Engineer: How does the starting nanobody sit on this MADF domain-containing protein from Pancrustacea?

Target: MVSWTKEFLLEFIELFKAQEPLWFIKSKDYYNKQKRNQCYDLLLEKLKSIDPNASRDTITKKINNLRSSFRKEFKKVMASKVSGAAADQIYKPKLWYYEDLLFLKDQEEALDSTSSINDNNDMTVSTRHFFI

Starting design: QVQLVESGGGSVQPGGSLRLSCVVSGYTISDLNNGWFRQVPGKGLEWVSGIKEEDGKPYYADSVKGRFTISQDNAKNTVYLQMNSLKPEDTAMYYCAAEFPIGGGDLWRTYWGKGTQVTVSS

Analyst: Numbering each chain sequentially, binder CDR3 runs along target L22, Y40, R67 and the M123–R128 loop. Binder F37, W47 and E99 surround target F130, binder Y27 and F100 meet target Y31, and binder E53 forms a salt bridge with target K33. All structures and outcomes here are model predictions, and experiments might disagree.

Engineer: Does the binder variant A97M/L107W sacrifice binding strength?

Analyst: Yes, a great deal of predicted strength. A97 grazes target F130 and L107 rests on target T127. Both grow, so crowding is possible, but the variant has no reliable pose to inspect.

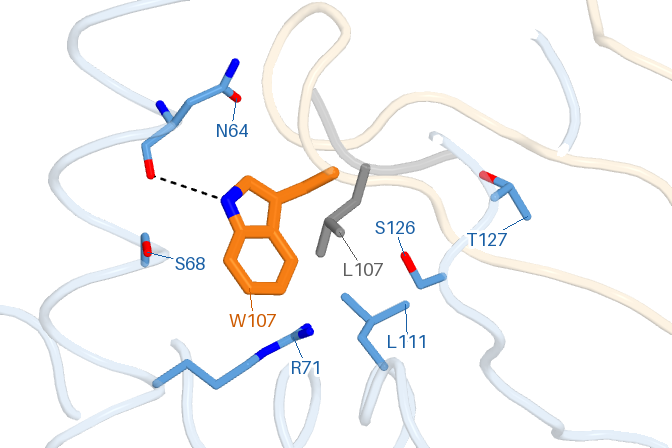
L107W near target N64, S126 and T127, with the old side chain gray, the new orange and target residues blue. These views use one predicted model apiece and draw its polar contacts as dashes; some don't hold up in repeat predictions, and the text doesn't count them.

Engineer: Rate S30D/G103L as positive, negative or null for affinity.

Analyst: Positive, the model says, making it the incumbent. G103 offers only backbone hydrogen bonds, to target L22 and R67. Leucine packs against target W23, I25, R67, Q107 and L111 and bonds through its backbone to Y30, plausibly burying greasy surface. D30 also gains a backbone bond to target K33, so either substitution could contribute.

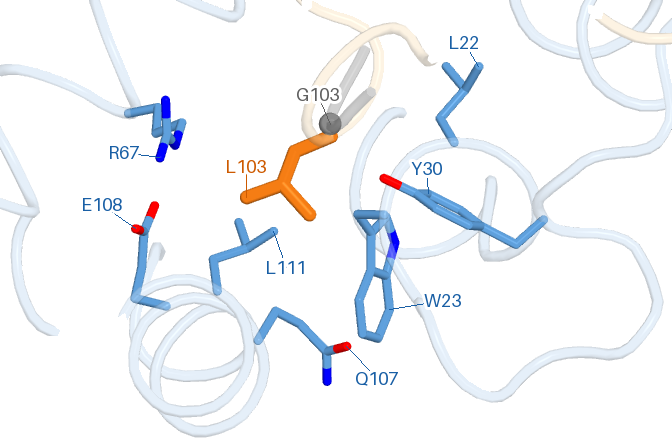
G103L among target W23, Y30, R67 and L111.

Engineer: Does L107R/T110V cost us anything?

Analyst: Yes, predicted binding falls sharply. L107 lies against target N64 and V125–T127, and T110 against target M123. One gains a charge, the other loses a hydroxyl, and no dependable pose shows which matters.

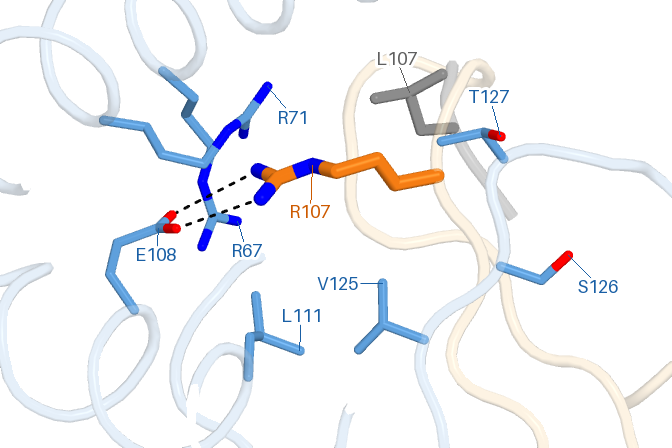
L107R near target R67, V125 and T127.

Engineer: So if I introduce Y27M/G105Q, does binding go down?

Analyst: Yes, steeply in the prediction. Y27 leans on target Y31, while G105 skims target Y40, T60, I63 and N64. Glutamine may not fit there, though the pose is too uncertain to tell.

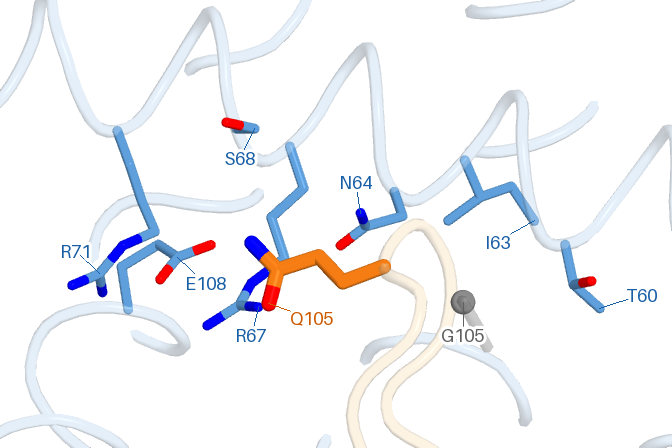
G105Q laid onto the earlier design's pose, near target T60, I63 and N64.

Engineer: In which direction does F100V/D106L push binding?

Analyst: Far downward, as modelled, with no trustworthy pose. F100 contacts target Y31; D106 touches target T60, K61 and N64, hydrogen-bonding to T60 and N64. Leucine's side chain cannot hydrogen-bond and valine offers less surface, so both are suspects.

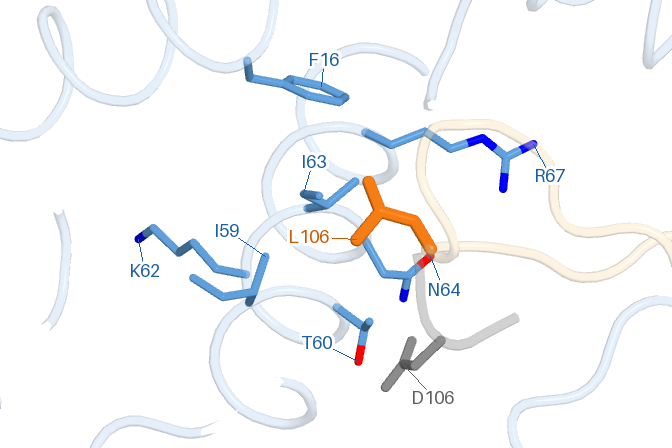
D106L laid onto the earlier design's pose, near target T60 and N64.

Engineer: Good or bad for binding: L32F/F100I?

Analyst: Good, by prediction, and it becomes the incumbent. Both positions touch target Y31 before and after, while binder Y27 and D31 leave it and D30 loses its bond to target K33. Relocating the aromatic ring may improve the fit, but the contacts don't explain the gain.

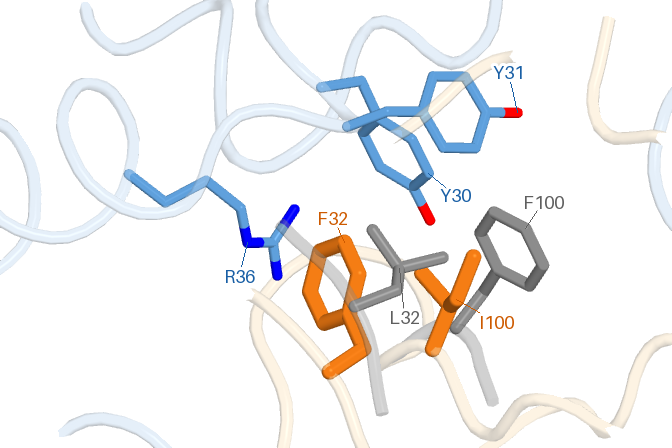
L32F and F100I beside target Y30, Y31 and R36.

Engineer: Does E53R/L103G sacrifice strength?

Analyst: Yes, predicted strength drops. Reversing the charge at 53 removes the salt bridge to target K33. Glycine keeps a backbone bond to target Y30 and adds one to R67, but gives up leucine's packing. Either loss could matter.

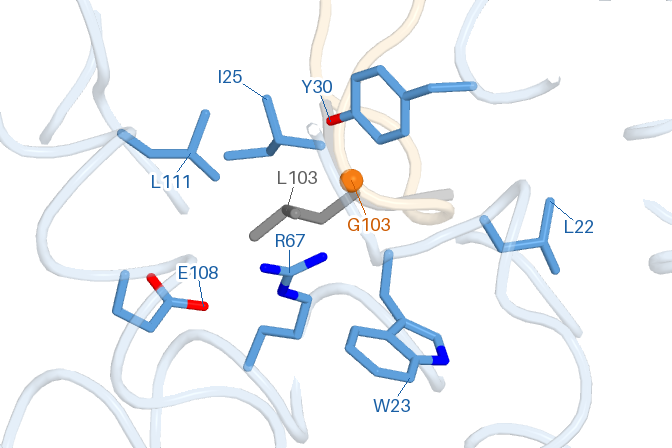
L103G among target W23, I25, R67 and L111.

Engineer: How would you rate E99Y/L103V for affinity?

Analyst: Strongly negative, most likely. The modelled pose shifts. E99's hydrogen bond to the backbone of target F130 disappears, with tyrosine meeting F131 instead. Valine contacts target L22, Y40 and I63, away from leucine's site, so two anchors change together.

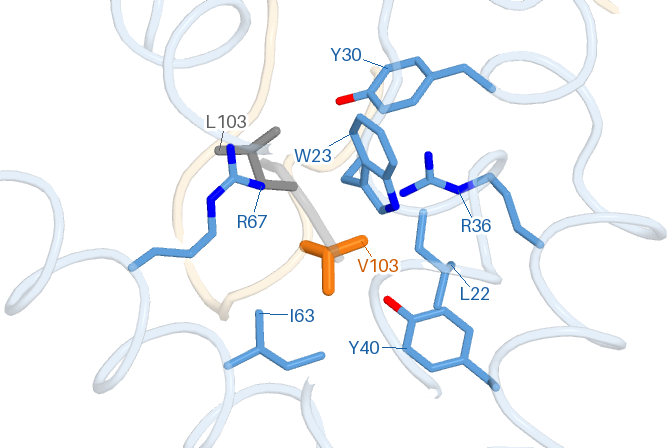
L103V near target L22, Y40 and I63.

Engineer: Is there a cost to L103G/R109Y?

Analyst: Yes, a heavy predicted one. Where R109 touches target T114, tyrosine spreads across I25, Y30, L111, M123 and V125. But G103 holds only a backbone bond to target L22, and binder D106 loses packing on target T60 and K61. The new aromatic contacts apparently don't compensate.

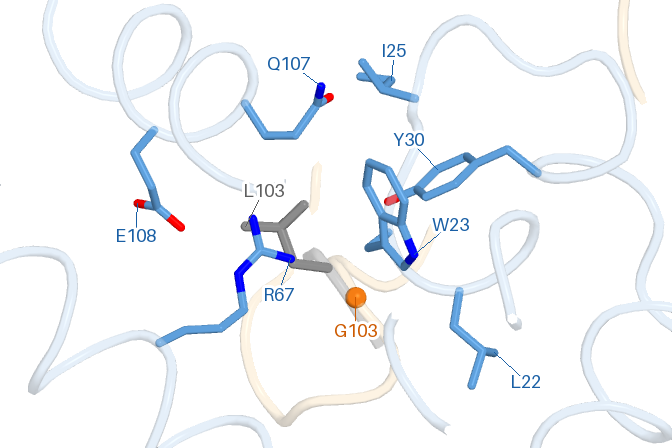
L103G near target L22, W23 and I25.

Engineer: If I introduce L103I/L107Y, does binding go down?

Analyst: Yes, it is expected to plunge. Isoleucine leaves leucine's site for target F16, L22, Y40 and I63, and position 107 moves from target N64 to R71 and T127. Binder G104 loses its bonds to target L22 and Y40. Like valine, isoleucine branches beside the backbone, which may suit this loop poorly.

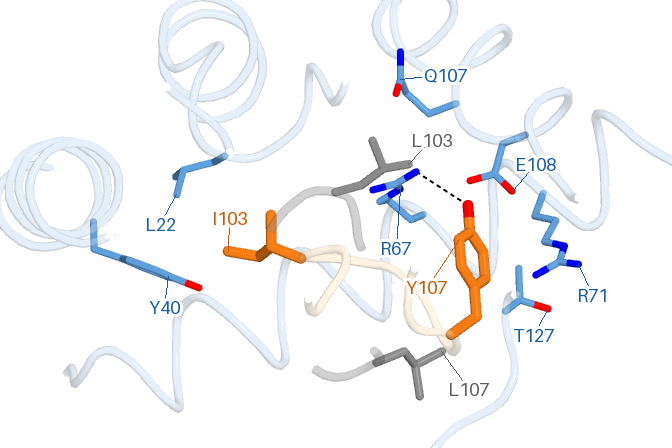
L103I and L107Y near target L22, Y40, R71 and T127.

Engineer: Which way does G35R/D106E push binding?

Analyst: A long way down, in the model. Arginine presses on target F130, which glycine only brushes, and binder N33, A97 and E99 lose contacts there, suggesting crowding. The longer glutamate still touches target T60, K61 and N64 but lacks aspartate's hydrogen bonds.

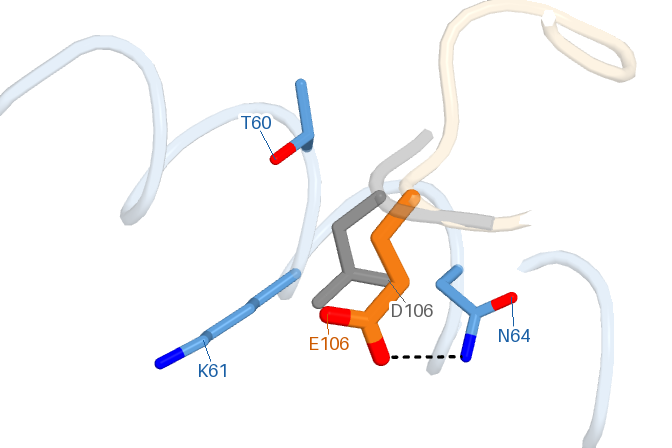
D106E beside target T60, K61 and N64.

Engineer: Good or bad: I102G/Y111F?

Analyst: Very bad for predicted binding. Both positions touch the target only lightly before and after, 102 near target Y30 and 111 near target Y31. However, binder L103 loses target I25, and G104 loses its bonds to target L22 and Y40. Glycine may loosen the loop.

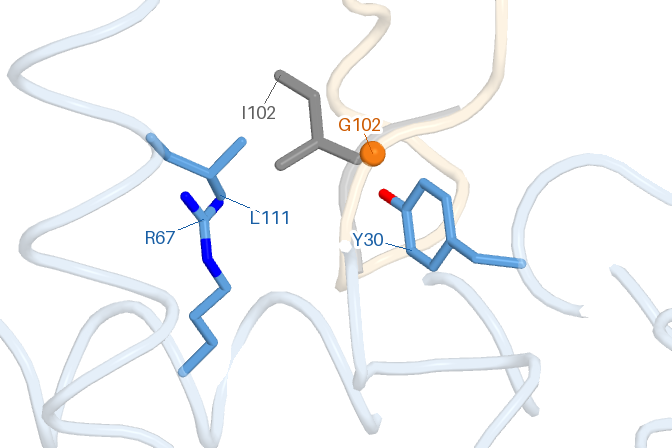
I102G near target Y30, R67 and L111.

Engineer: Does A97S/P101G sacrifice strength?

Analyst: Yes, severely by prediction, and no credible pose emerges. A97 packs against target F130, and P101's backbone bonds to target Y30. A hydroxyl beside that ring or the loss of proline's rigidity could be responsible.

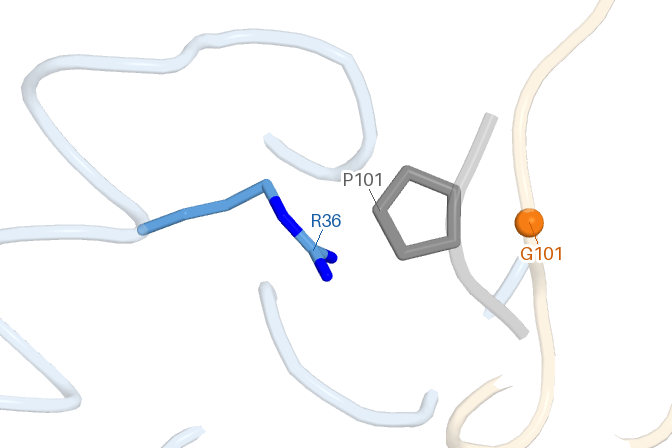
P101G near target R36.

Engineer: Rate Y59L/W108Y for affinity.

Analyst: Positive, as computed, so this is now the incumbent. Position 59 gives up target F131, and 108 exchanges packing on target R128 for a backbone-to-backbone bond with S126. The smaller ring may let the chains pair more easily, though neither substitution is isolated.

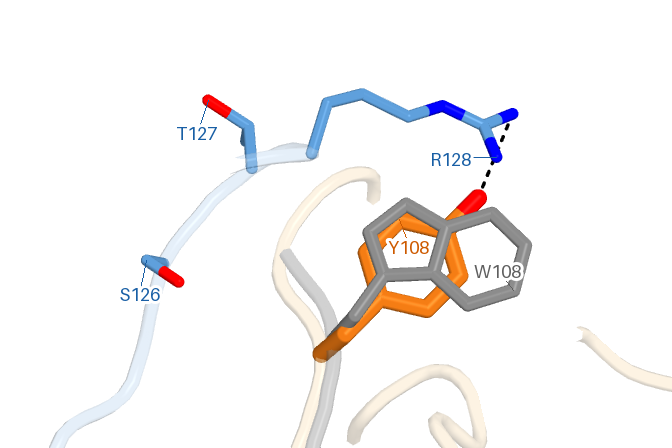
W108Y beside target S126, T127 and R128.

Engineer: Does Y108W/T110V cost us any binding?

Analyst: Yes, the predicted loss is large. Tryptophan meets target H129 and drops the S126 bond. T110 has no lasting contact, whereas valine reaches target F130. Both T110V variants fare much worse, which casts suspicion on it without proof.

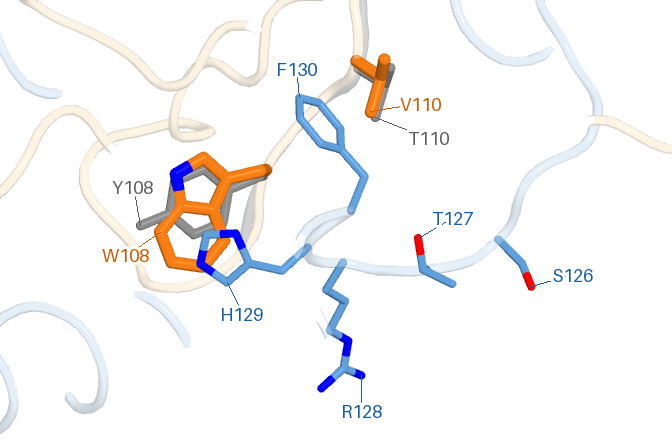
Y108W and T110V near target S126, H129 and F130.

Engineer: And with L59Y/L103G, does binding go down?

Analyst: Yes, the model has it dropping. Tyrosine regains target F131, but glycine again forfeits leucine's packing, leaving backbone bonds to target Y30 and R67. L103G loses with each different partner, which supports leucine's importance.

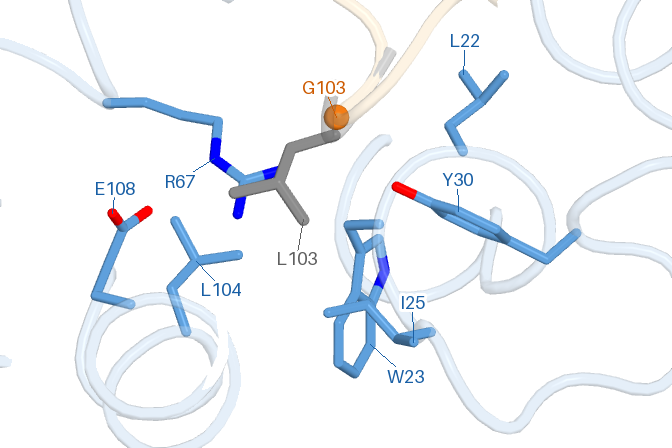
L103G among target W23, I25, Y30 and R67.

Engineer: Where does L107R/Y108W push binding?

Analyst: Nowhere much; predicted binding stays about level and the incumbent stands. Arginine only grazes target N64, losing V125 and T127, and tryptophan loses the S126 bond, while binder W47 gains target F130. Those contacts at 107 and 108 therefore seem dispensable here.

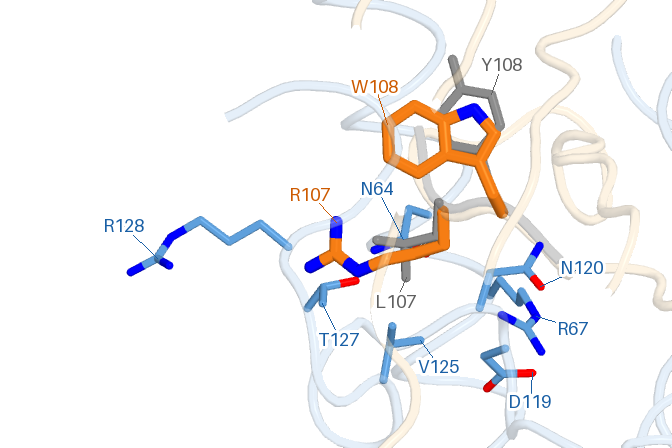
L107R and Y108W near target N64, V125 and T127.

Engineer: Good or bad: Y108W/R109I?

Analyst: Bad, by a wide predicted margin. Tryptophan keeps the bond to target S126 and adds H129. Isoleucine packs on target I25, L111 and M123, where arginine merely skirts L111 and S115. The pose shifts and binder L103 loses target W23 and I25. As with tyrosine, a hydrophobic 109 may compete for leucine's surface.

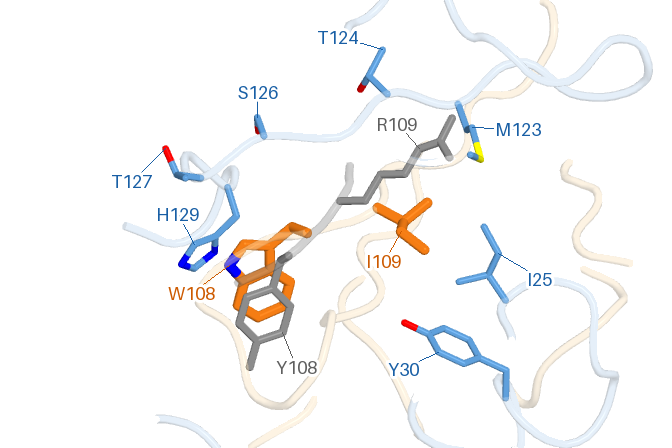
Y108W and R109I near target I25, M123, S126 and H129.

Engineer: Which design comes out best overall?

Analyst: The one carrying S30D/L32F/Y59L/F100I/G103L/W108Y. It has a confidently modelled interface and is predicted to bind far better than the start.

Final design: QVQLVESGGGSVQPGGSLRLSCVVSGYTIDDFNNGWFRQVPGKGLEWVSGIKEEDGKPLYADSVKGRFTISQDNAKNTVYLQMNSLKPEDTAMYYCAAEIPILGGDLYRTYWGKGTQVTVSS

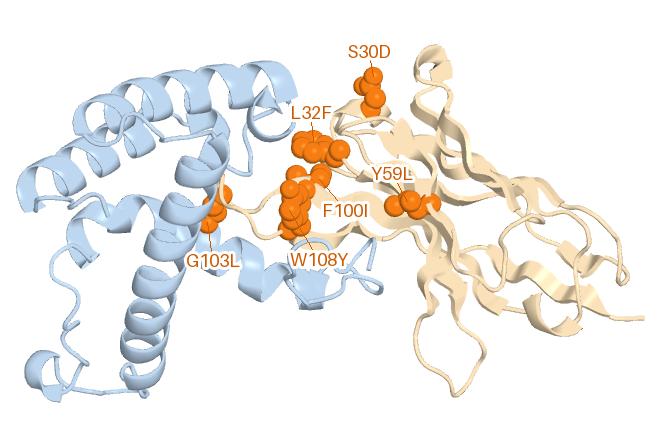
The final complex, with the target pale blue, the binder pale orange and side chains differing from the start as orange spheres.

Engineer: So what does this target want from a binder?

Analyst: The predictions favor leucine at binder 103, against target W23, I25, R67, Q107 and L111. Around it they favor a loop retaining P101, I102, G104 and G105, with the short, polar D106 bonding to target T60 and N64. Target F130 appears to suit small residues at binder 35 and 97, aromatic F37 and a hydrogen bond from E99. Target Y31 takes hydrophobic F32 and I100, and target K33 an acidic partner at 53. The best design also pairs L59 with Y108, although 107 and 108 tolerate some change.

The predictions disfavor variants with glycine, valine or isoleucine at 103, added flexibility at 101 or 102, bulk beside target F130, hydrophobic residues at 109 or valine at 110. Because the substitutions come in pairs, each single-position preference remains an inference.